# Designing a minibinder against a YbaB/EbfC family protein

A tryptophan in a helix near the target's C-terminus stood out at this site, with several side chains of the binder gathered against its broad ring. The target was a YbaB/EbfC family DNA-binding protein from Parenemella sanctibonifatiensis, and the binder was a three-helix minibinder of 65 residues. All structures and binding changes were computed, and none was measured in a laboratory.

Target sequence: MPTPEVHTVHSEDSVHVEFVDGSLTILRWRGEGRTPRALLGAVAAALDAGREQHRQELAAVAEPLPEPAPDPDRDLVMAFAQRQLDDSPPAPPPQPGELFPSQTDGRDESGRAHVSLTMDHVMILEVSPDLLADERAAGLAVMEAYNLAAERLTEDLPAWAEARRDDDALADVNWSELAHDVRRLGGGH

Starting binder: MKKIFKNPDVIGFIIDETKKLAKSKSSSETLDQVIKEIEKLSIELDDESIAVILFLVLEIIRSNR

Computed backbone of the complex, before any changes:
């Protein structure tokens, strides 16, 4: 069975978000009686909660199934990976933000909505006041900005990881070969 | 770009799971479980995405032992 699409629906504080495989596809709210600051804070909180819910839904997809007969190559892949850990010195605790890019930004085409993300949180959510008065247009602009920031979180990771691996105790690992072997065990090419 | 690689929540999930397991399990048990999770989530991932994820996993395990 191909990987199912993960569709996440979350509502809180009169903010409604929907994601399909992590892309924000619906963002709606009712502003009733809230200042722009309070409203945008609620939108950011709903986005954070929806992202966390998506991660929990991925856990359900990843839940262990009864194992098939062992792949004869799996033990070799596992032994290789374990040897890399055993042969490397202990790592110092990483500094905050050291494991991957800390923050990315996205703006809609008009530049009137700005979203900044880390892997876990919306860090900035700004919408110009004139755009915010039009809730449908504001929702579309925030979605555009959000999706650009989210895409950028992952676009730079390969280069970041490669630079990091070059300076690390694990520099000698053939990461491409290990990744290929793991992907093949999972049924990929 | 494949849909899972464009989805930061997949990477975040693997990182969070690795951290949880590394606190309560041996490095070999953590690695075994996390690679099984990667296998199950990776049916459409490319090698580059898996390499990034595996590097992060090994670094987390190293920092917790």
């Amino acid at each position: 069975m191909p990987t199912p699409e993960v569709h996440t629906v979350h509502s809180e504080d009169s903010v409604h978000v929907e994601f399909v495989d992590g892309s924000l596809t619906i963002l709606r709210w009712r502003g009733e009686g809230r200042t722009p600051r309070a409203l945008l804070g609620a939108v950011a909180a709903a986005l954070d909660a929806g992202r966390e819910q998506h991660r929990q839904e991925l856990a359900a997809v990843a839940e262990p199934l009864p194992e098939p007969a062992p792949d004869p190559d799996r033990d070799l892949v596992m032994a290789f990976a374990q040897r890399q850990l055993d042969d490397s010195p202990p790592a110092p605790p990483p500094q905050p933000g050291e494991l991957f890019p800390s923050q990315t930004d996205g703006r809609d085409e008009s530049g009137r909505a700005h979203v900044s993300l880390t892997m876990d949180h919306v860090m900035i959510l700004e919408v110009s006041p004139d755009l915010l008065a039009d809730e449908r247009a504001a929702g579309l602009a925030v979605m555009e900005a959000y999706n650009l920031a989210a895409e950028r979180l992952t676009e730079d990771l390969p280069a970041w990881a490669e630079a990091r691996r070059d300076d690390d105790a694990l520099a000698d690992v053939n990461w491409s070969e290990l990744a290929h072997d793991v992907r093949r065990l999972g049924g990929g090419h | 770009m494949k849909k899972i690689f464009k989805n930061p929540d997949v990477i975040g999930f693997i990182i969070d799971e690795t951290k949880k397991l590394a606190k309560s399990k041996s490095s070999s048990e953590t690695l075994d479980q996390v690679i099984k999770e990667i296998e199950k989530l990776s049916i459409e991932l490319d090698d580059e995405s898996i390499a990034v994820i595996l590097f992060l996993v090994l670094e987390i395990i190293r920092s917790n032992r």

That tryptophan, Trp175, met Ala51, Leu54, Phe55 and Leu58 from the binder's third helix. The second helix lay against the target's Arg74, Met78 and Gln82, and the first against its Arg55, Leu58 and Met119. Each step below made two replacements in the binder and was compared with the best design so far.

## Step 1: Asp16 to Glu and Glu48 to Phe

Predicted binding was much weaker. In the first helix, Asp16 had formed a salt bridge with the target's Arg55, close to the like-charged Asp120. Glu48, in the third, had only grazed the target's Pro158. A longer acid may have fitted poorly between those charges, but the variant had no reliable modelled placement, leaving the cause open.

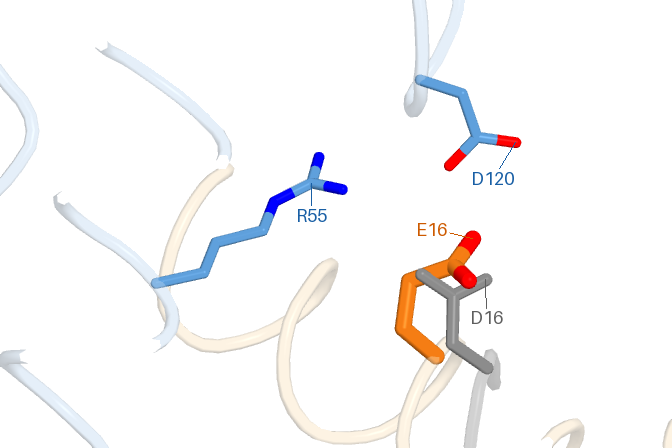
Asp16 to Glu beside the target's Arg55 and Asp120, with the old side chain gray, the new one orange and target residues blue. These views use one predicted model apiece and draw its polar contacts as dashes; the description keeps to bonds found in a majority of the models.

## Step 2: Ile50 to Ser and Leu56 to Ile

These third-helix replacements were predicted to be very damaging. Ile50 had rested against the target's Ala179, Val182 and Arg183, and Leu56 against Phe100 and Trp160. Serine offers little nonpolar surface, and isoleucine branches closer to the backbone than leucine. Either could have spoiled the packing, though no dependable complex emerged to show it.

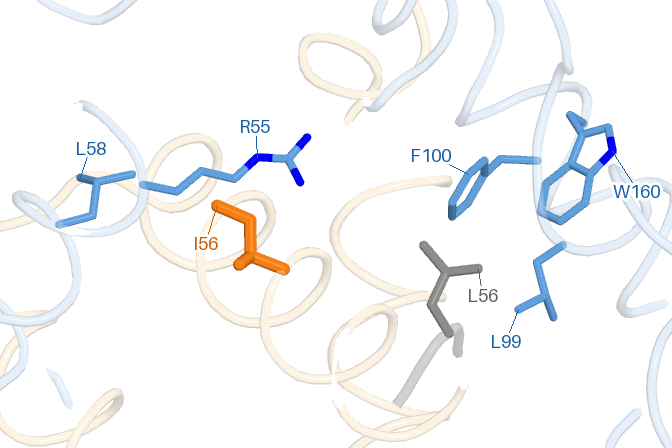
Leu56 to Ile, overlaid on the earlier pose, near the target's Leu99, Phe100 and Trp160.

## Step 3: Ser28 to Ala and Arg65 to Lys

The pair was predicted to be harmless but brought no gain, so it was not kept. Position 28, in the second helix, hydrogen-bonded to the target's Gln82 through its backbone, which alanine could also do. At the binder's C-terminus, lysine retained arginine's bonds to the backbone of the target's Leu85 and Ser88, lost the one to the Ser88 side chain, and touched Pro90.

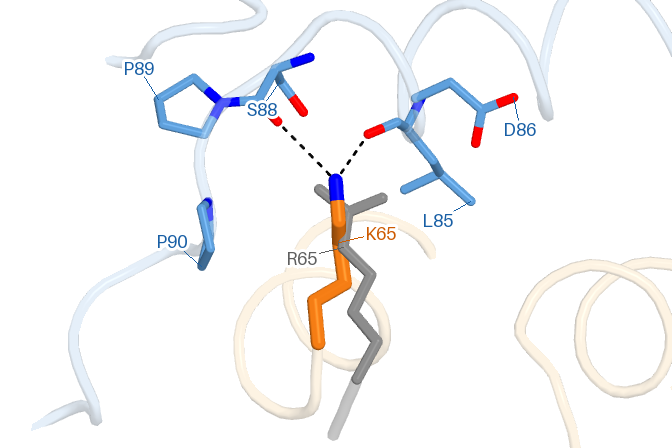
Arg65 to Lys beside the target's Leu85, Ser88 and Pro90.

## Step 4: Asp9 to Tyr and Glu48 to Trp

Predicted binding became far weaker. Asp9, in the first helix, had made salt bridges with the target's Arg51 and Arg55, which neutral tyrosine cannot form. Yet position 48 had again received a bulky ring, as in step 1. With the binder's position uncertain, either replacement could have been responsible.

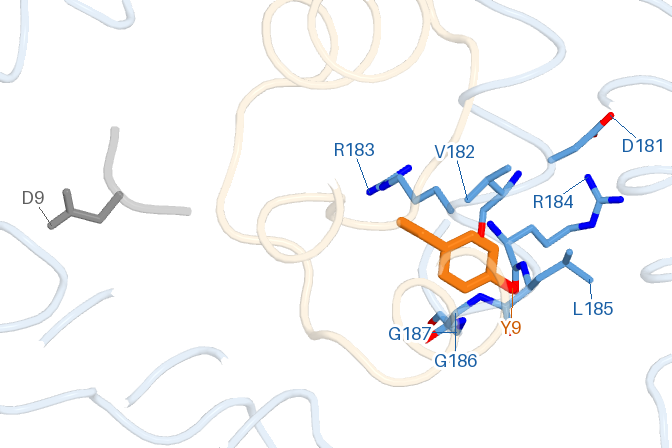
Asp9 to Tyr, overlaid on the earlier pose, with the target's Asp181 through Gly187 drawn.

## Step 5: Gly12 to Lys and Leu58 to Asp

This combination was predicted to be severely harmful, and it yielded no trustworthy arrangement. The binder's Leu58 had sat among the target's Leu85, Leu170 and Trp175, where burying a charge would probably be costly. Gly12, in the first helix, had lain just within reach of the target's Arg55 and Met119, so lysine may have added crowding and repulsion.

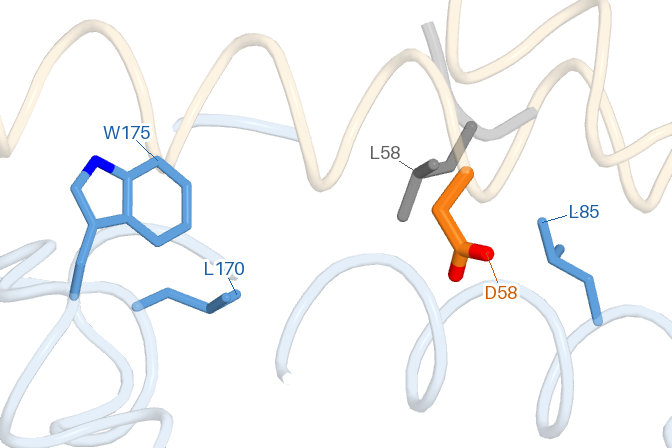
Leu58 to Asp among the target's Leu85, Leu170 and Trp175.

## Step 6: Asp32 to Glu and Phe55 to Leu

Predicted binding was weaker. In the second helix, Glu32 still touched the target's Met78 but lost aspartate's salt bridge and backbone hydrogen bond to Arg74. In the third, Leu55 kept the target's Trp160, Ala161, Arg164 and Trp175 but no longer reached Arg165 or Asp168. Both replacements preserved the general chemistry, which suggests that length and shape mattered at one or both positions.

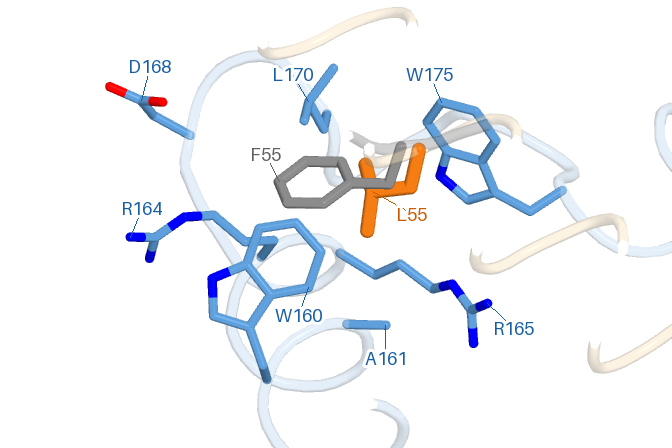
Phe55 to Leu near the target's Trp160, Arg164, Arg165, Asp168 and Trp175.

## Step 7: Met1 to Ser and Phe5 to Thr

These replacements in the N-terminal loop were predicted to be advantageous, and both were carried forward. Neither residue at position 1 had a steady partner. Phe5 had leaned on the target's Pro158, whereas Thr5 only brushed Thr154, which the binder's Ile11 now also touched. The smaller, polar residues may have let the first helix settle, but the contacts explain little of the gain.

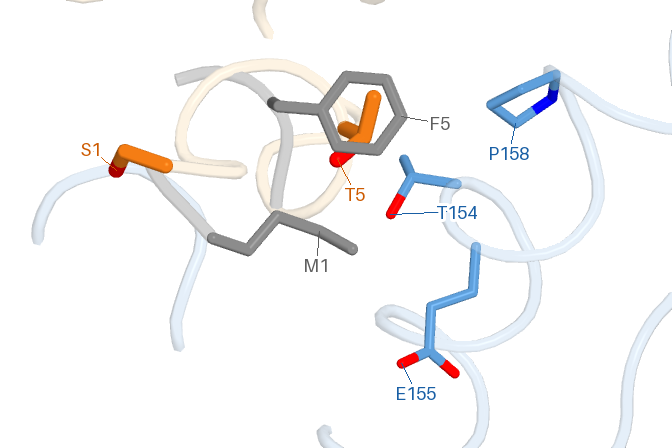
Phe5 to Thr and Met1 to Ser, with the target's Thr154, Glu155 and Pro158.

## Step 8: Ile60 to Val and Arg62 to Tyr

The variant was predicted to bind far more weakly and could not be placed reliably. Ile60 had scarcely touched the target's Leu99. Arg62, late in the third helix, had packed against the target's Leu85 and Leu170, hydrogen-bonded to Ser88 and the Pro89 backbone, and formed a salt bridge with Asp168. Tyrosine lacks arginine's charge and flexibility, making it the likelier cause.

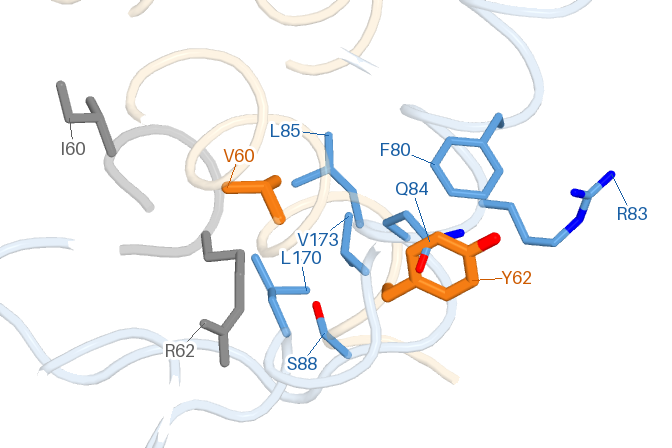
Arg62 to Tyr and Ile60 to Val, overlaid on the earlier pose, with the target's Leu85, Ser88 and Leu170.

## Step 9: Ile15 to Phe and Ile50 to Asp

A large loss of binding was predicted, with no convincing complex. Ile15, in the first helix, had packed against the target's Phe100, where a ring might not fit. As in step 2, position 50 presented a polar group to the target's Ala179 and Val182. The repetition suggested a need for nonpolar bulk there, although neither replacement was tested alone.

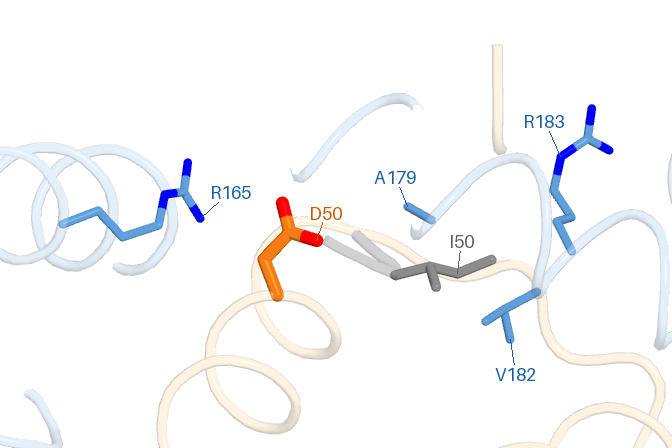
Ile50 to Asp, overlaid on the earlier pose, near the target's Ala179, Val182 and Arg183.

## Step 10: Glu37 to Ile and Asp47 to Ser

Predicted binding was essentially unchanged, and the best design so far stayed. In the second helix, position 37 traded the target's Pro64 for Ala62. At the start of the third, serine gave up aspartate's hydrogen bond to the target's His180 and salt bridge with Arg183. Those links may have been dispensable, or offset by new ones, such as a bond from the binder's Leu45 backbone to Arg183.

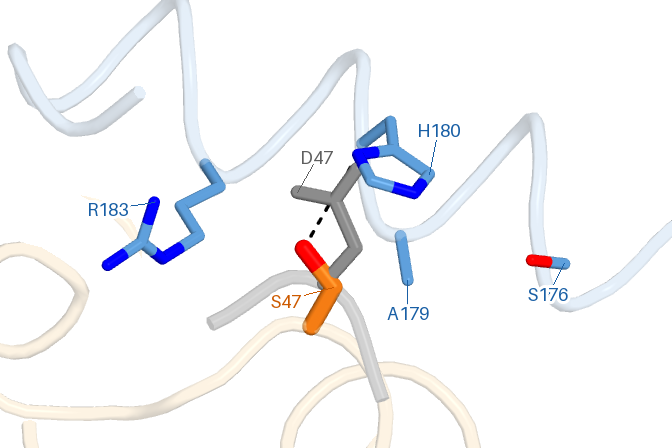
Asp47 to Ser beside the target's Ala179, His180 and Arg183.

## Step 11: Ile4 to Glu and Ile35 to Phe

Predicted binding was much stronger, and this became the best design so far. Position 4, in the N-terminal loop, had no steady partner before or after. In the second helix, Ile35 had touched only the target's Met78, while Phe35 also reached Val77, Ala81 and Val182. The ring probably filled nonpolar space between two target helices, though a contribution from Glu4 could not be excluded. The binder's Asp9 also gained a hydrogen bond to the target's His54.

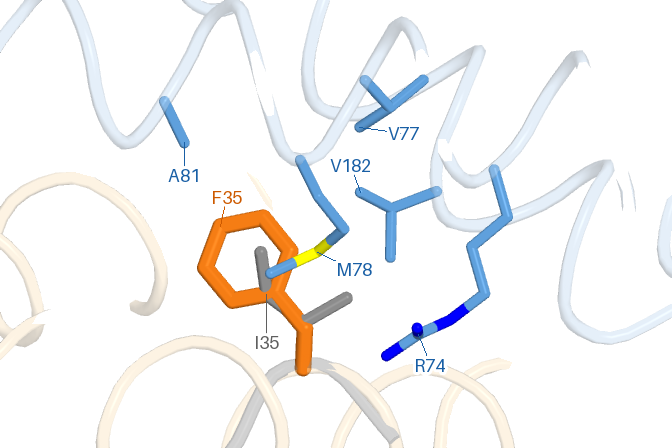
Ile35 to Phe among the target's Val77, Met78, Ala81 and Val182.

## Step 12: Pro8 to Leu and Glu59 to Gln

Together these were predicted to be harmful. In the third helix, Gln59 turned a like-charge encounter with the target's Asp168 into a hydrogen bond. At the start of the first helix, however, Leu8 kept the target's Met119, Leu153 and Thr154 but lost Ala150. The binder's Asp9 and Val10 also parted from the target's His54 and Leu58, respectively, hinting that proline had positioned this turn.

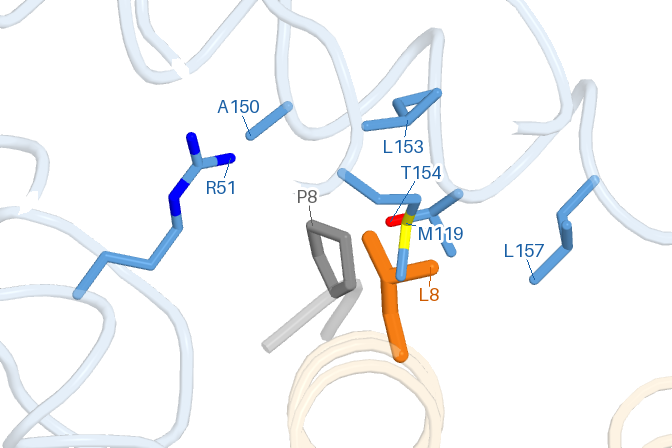
Pro8 to Leu near the target's Met119, Ala150, Leu153 and Thr154.

## Step 13: Lys6 to Met and Ile43 to Glu

The design was predicted to bind more weakly. In the N-terminal loop, Met6 kept the backbone hydrogen bond to the target's Thr154 and added packing against Leu157 and Pro158. Late in the second helix, Glu43 lost isoleucine's contact with the target's Pro2 and merely skimmed Arg183 and nearby glycines. The binder's Pro8 also slipped off the target's Ala150 and Leu153, perhaps outweighing the new packing.

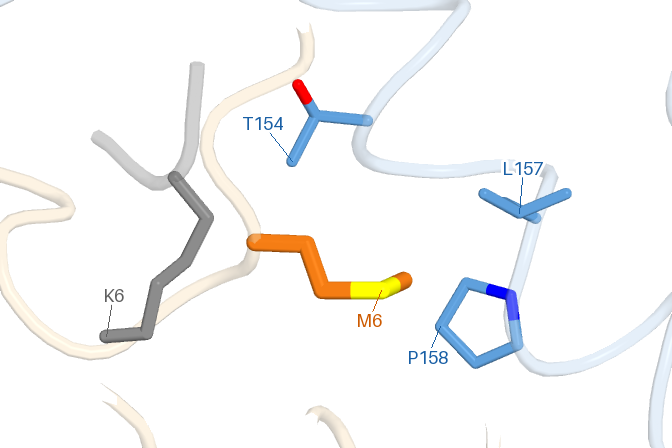
Lys6 to Met beside the target's Thr154, Leu157 and Pro158.

## Step 14: Lys6 to Met and Phe13 to Ala

This pairing was predicted to be damaging. Met6 made the same contacts as in step 13. Phe13, in the first helix, had covered the target's Leu58, Ala59 and Ala62, a surface that alanine could hardly reach. The binder's Asp16 also lost its salt bridge with the target's Arg55. Removing the ring was a plausible cause, but Met6 was common to both losses.

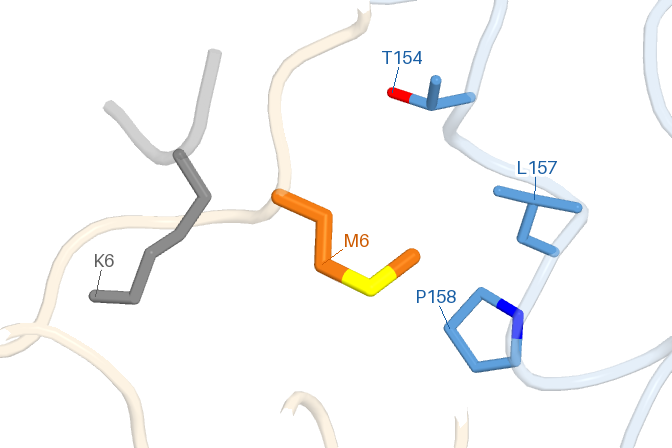
Lys6 to Met, with the target's Thr154, Leu157 and Pro158 drawn.

## Step 15: Pro8 to Leu and Ser28 to Glu

Weaker binding was predicted. Glu28 kept the backbone bond to the target's Gln82, and this time Leu8 retained all of proline's partners. Even so, the binder's Asp9 and Val10 again left the target's His54 and Leu58. The recurrence supported the idea that proline's rigid ring helped to position its neighbors.

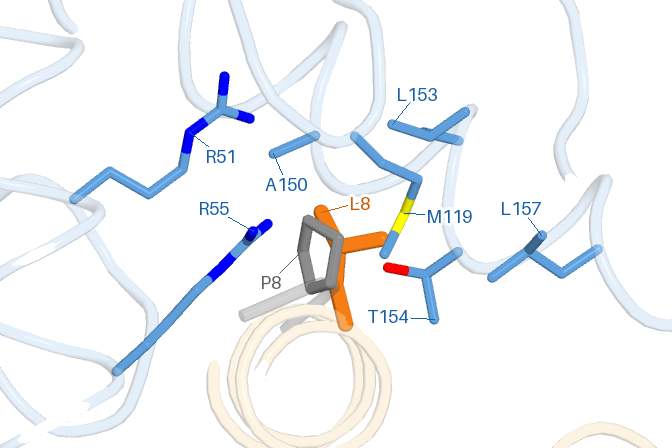
Pro8 to Leu among the target's Met119, Ala150, Leu153 and Thr154.

## Step 16: Thr5 to Ala and Phe35 to Leu

The replacements weakened predicted binding. Thr5 had no steady partner, and alanine only grazed the target's Thr154. Leu35, like the original isoleucine, reached just Met78, and the binder's Ser27 and Ser28 lost their bonds to the target's Gln82. Since Glu4 was still present, this strengthened the case that the ring had driven the gain in step 11.

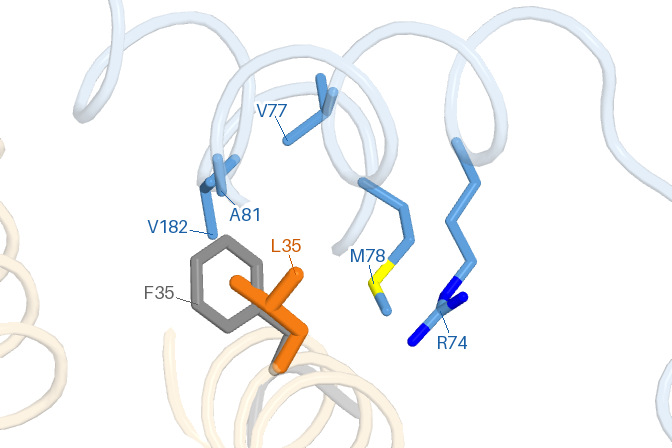
Phe35 to Leu near the target's Val77, Met78, Ala81 and Val182.

## Step 17: Glu59 to Ala and Arg62 to Phe

These were predicted to be highly damaging, leaving no credible bound arrangement. Alanine removed a charge that had sat unfavorably near the target's Asp168. Phenylalanine, however, could supply neither arginine's salt bridge to that residue nor its side-chain hydrogen bonds. As in step 8, an aromatic ring seemed a poor substitute at position 62.

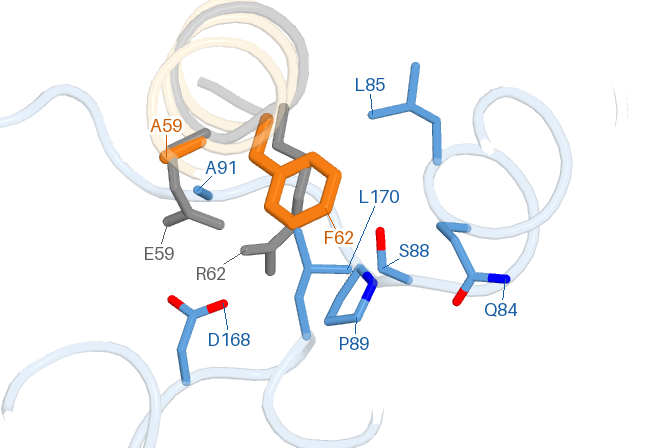
Arg62 to Phe and Glu59 to Ala, overlaid on the earlier pose, near the target's Ser88, Pro89 and Asp168.

## Step 18: Leu31 to Val and Val52 to Asn

Predicted binding was weaker. In the second helix, Leu31 had packed against the target's Ala81, Gln82 and Leu85, which the shorter valine only brushed. In the third, Asn52 kept the target's Leu157 and Ala161, lost Pro158, and hydrogen-bonded to Arg165. The new bond apparently did not make up for the reduced packing.

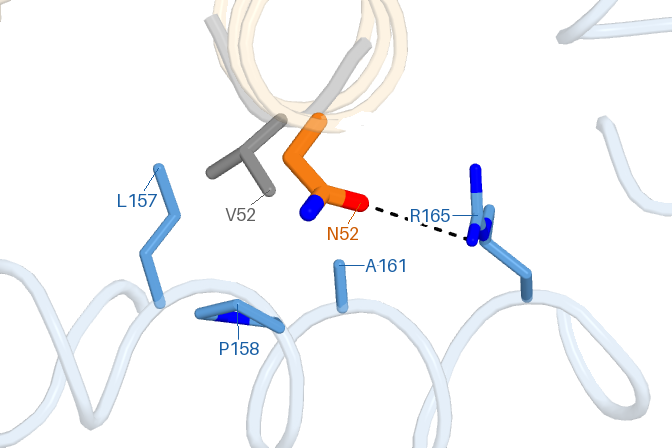
Val52 to Asn beside the target's Leu157, Pro158, Ala161 and Arg165.

## The resulting design

The best design overall came from step 11 and carried Met1 to Ser, Ile4 to Glu, Phe5 to Thr and Ile35 to Phe. It had a confidently modelled interface and much stronger predicted binding than the starting binder.

Final binder: SKKETKNPDVIGFIIDETKKLAKSKSSSETLDQVFKEIEKLSIELDDESIAVILFLVLEIIRSNR

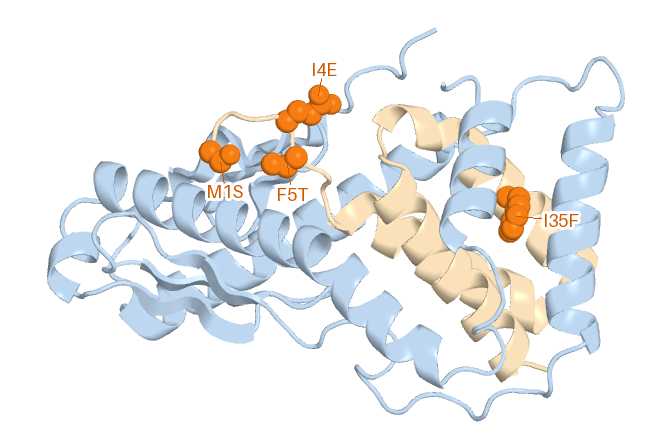
The final complex, with the target pale blue, the binder pale orange and side chains that differ from the start as orange spheres.

## What this target wants from a binder

Because replacements came in pairs, preferences at single positions remain inferences. The predictions favor a well-filled nonpolar interface: Phe35 between the target's Met78 and Val182, Ile50 against its Ala179 and Val182, and Leu54, Phe55 and Leu58 around its Trp175. The binder's Phe13, Leu31 and Val52 extend that packing, while Pro8 appears to position the first helix.

They also favor charges matched to the target, with Asp9 and Asp16 facing its Arg55, Asp32 facing its Arg74, and Arg62 reaching its Asp168 and Ser88. Small polar residues suited binder positions 1 and 5, and some variation was tolerated at 28, 37, 47 and 65.

The predictions argue against polar residues at binder positions 50 and 58, smaller side chains at 13, 31, 35 and 55, aromatic rings at 48 and 62, leucine at 8 and methionine at 6. An added contact is best judged alongside what the neighboring residues lose.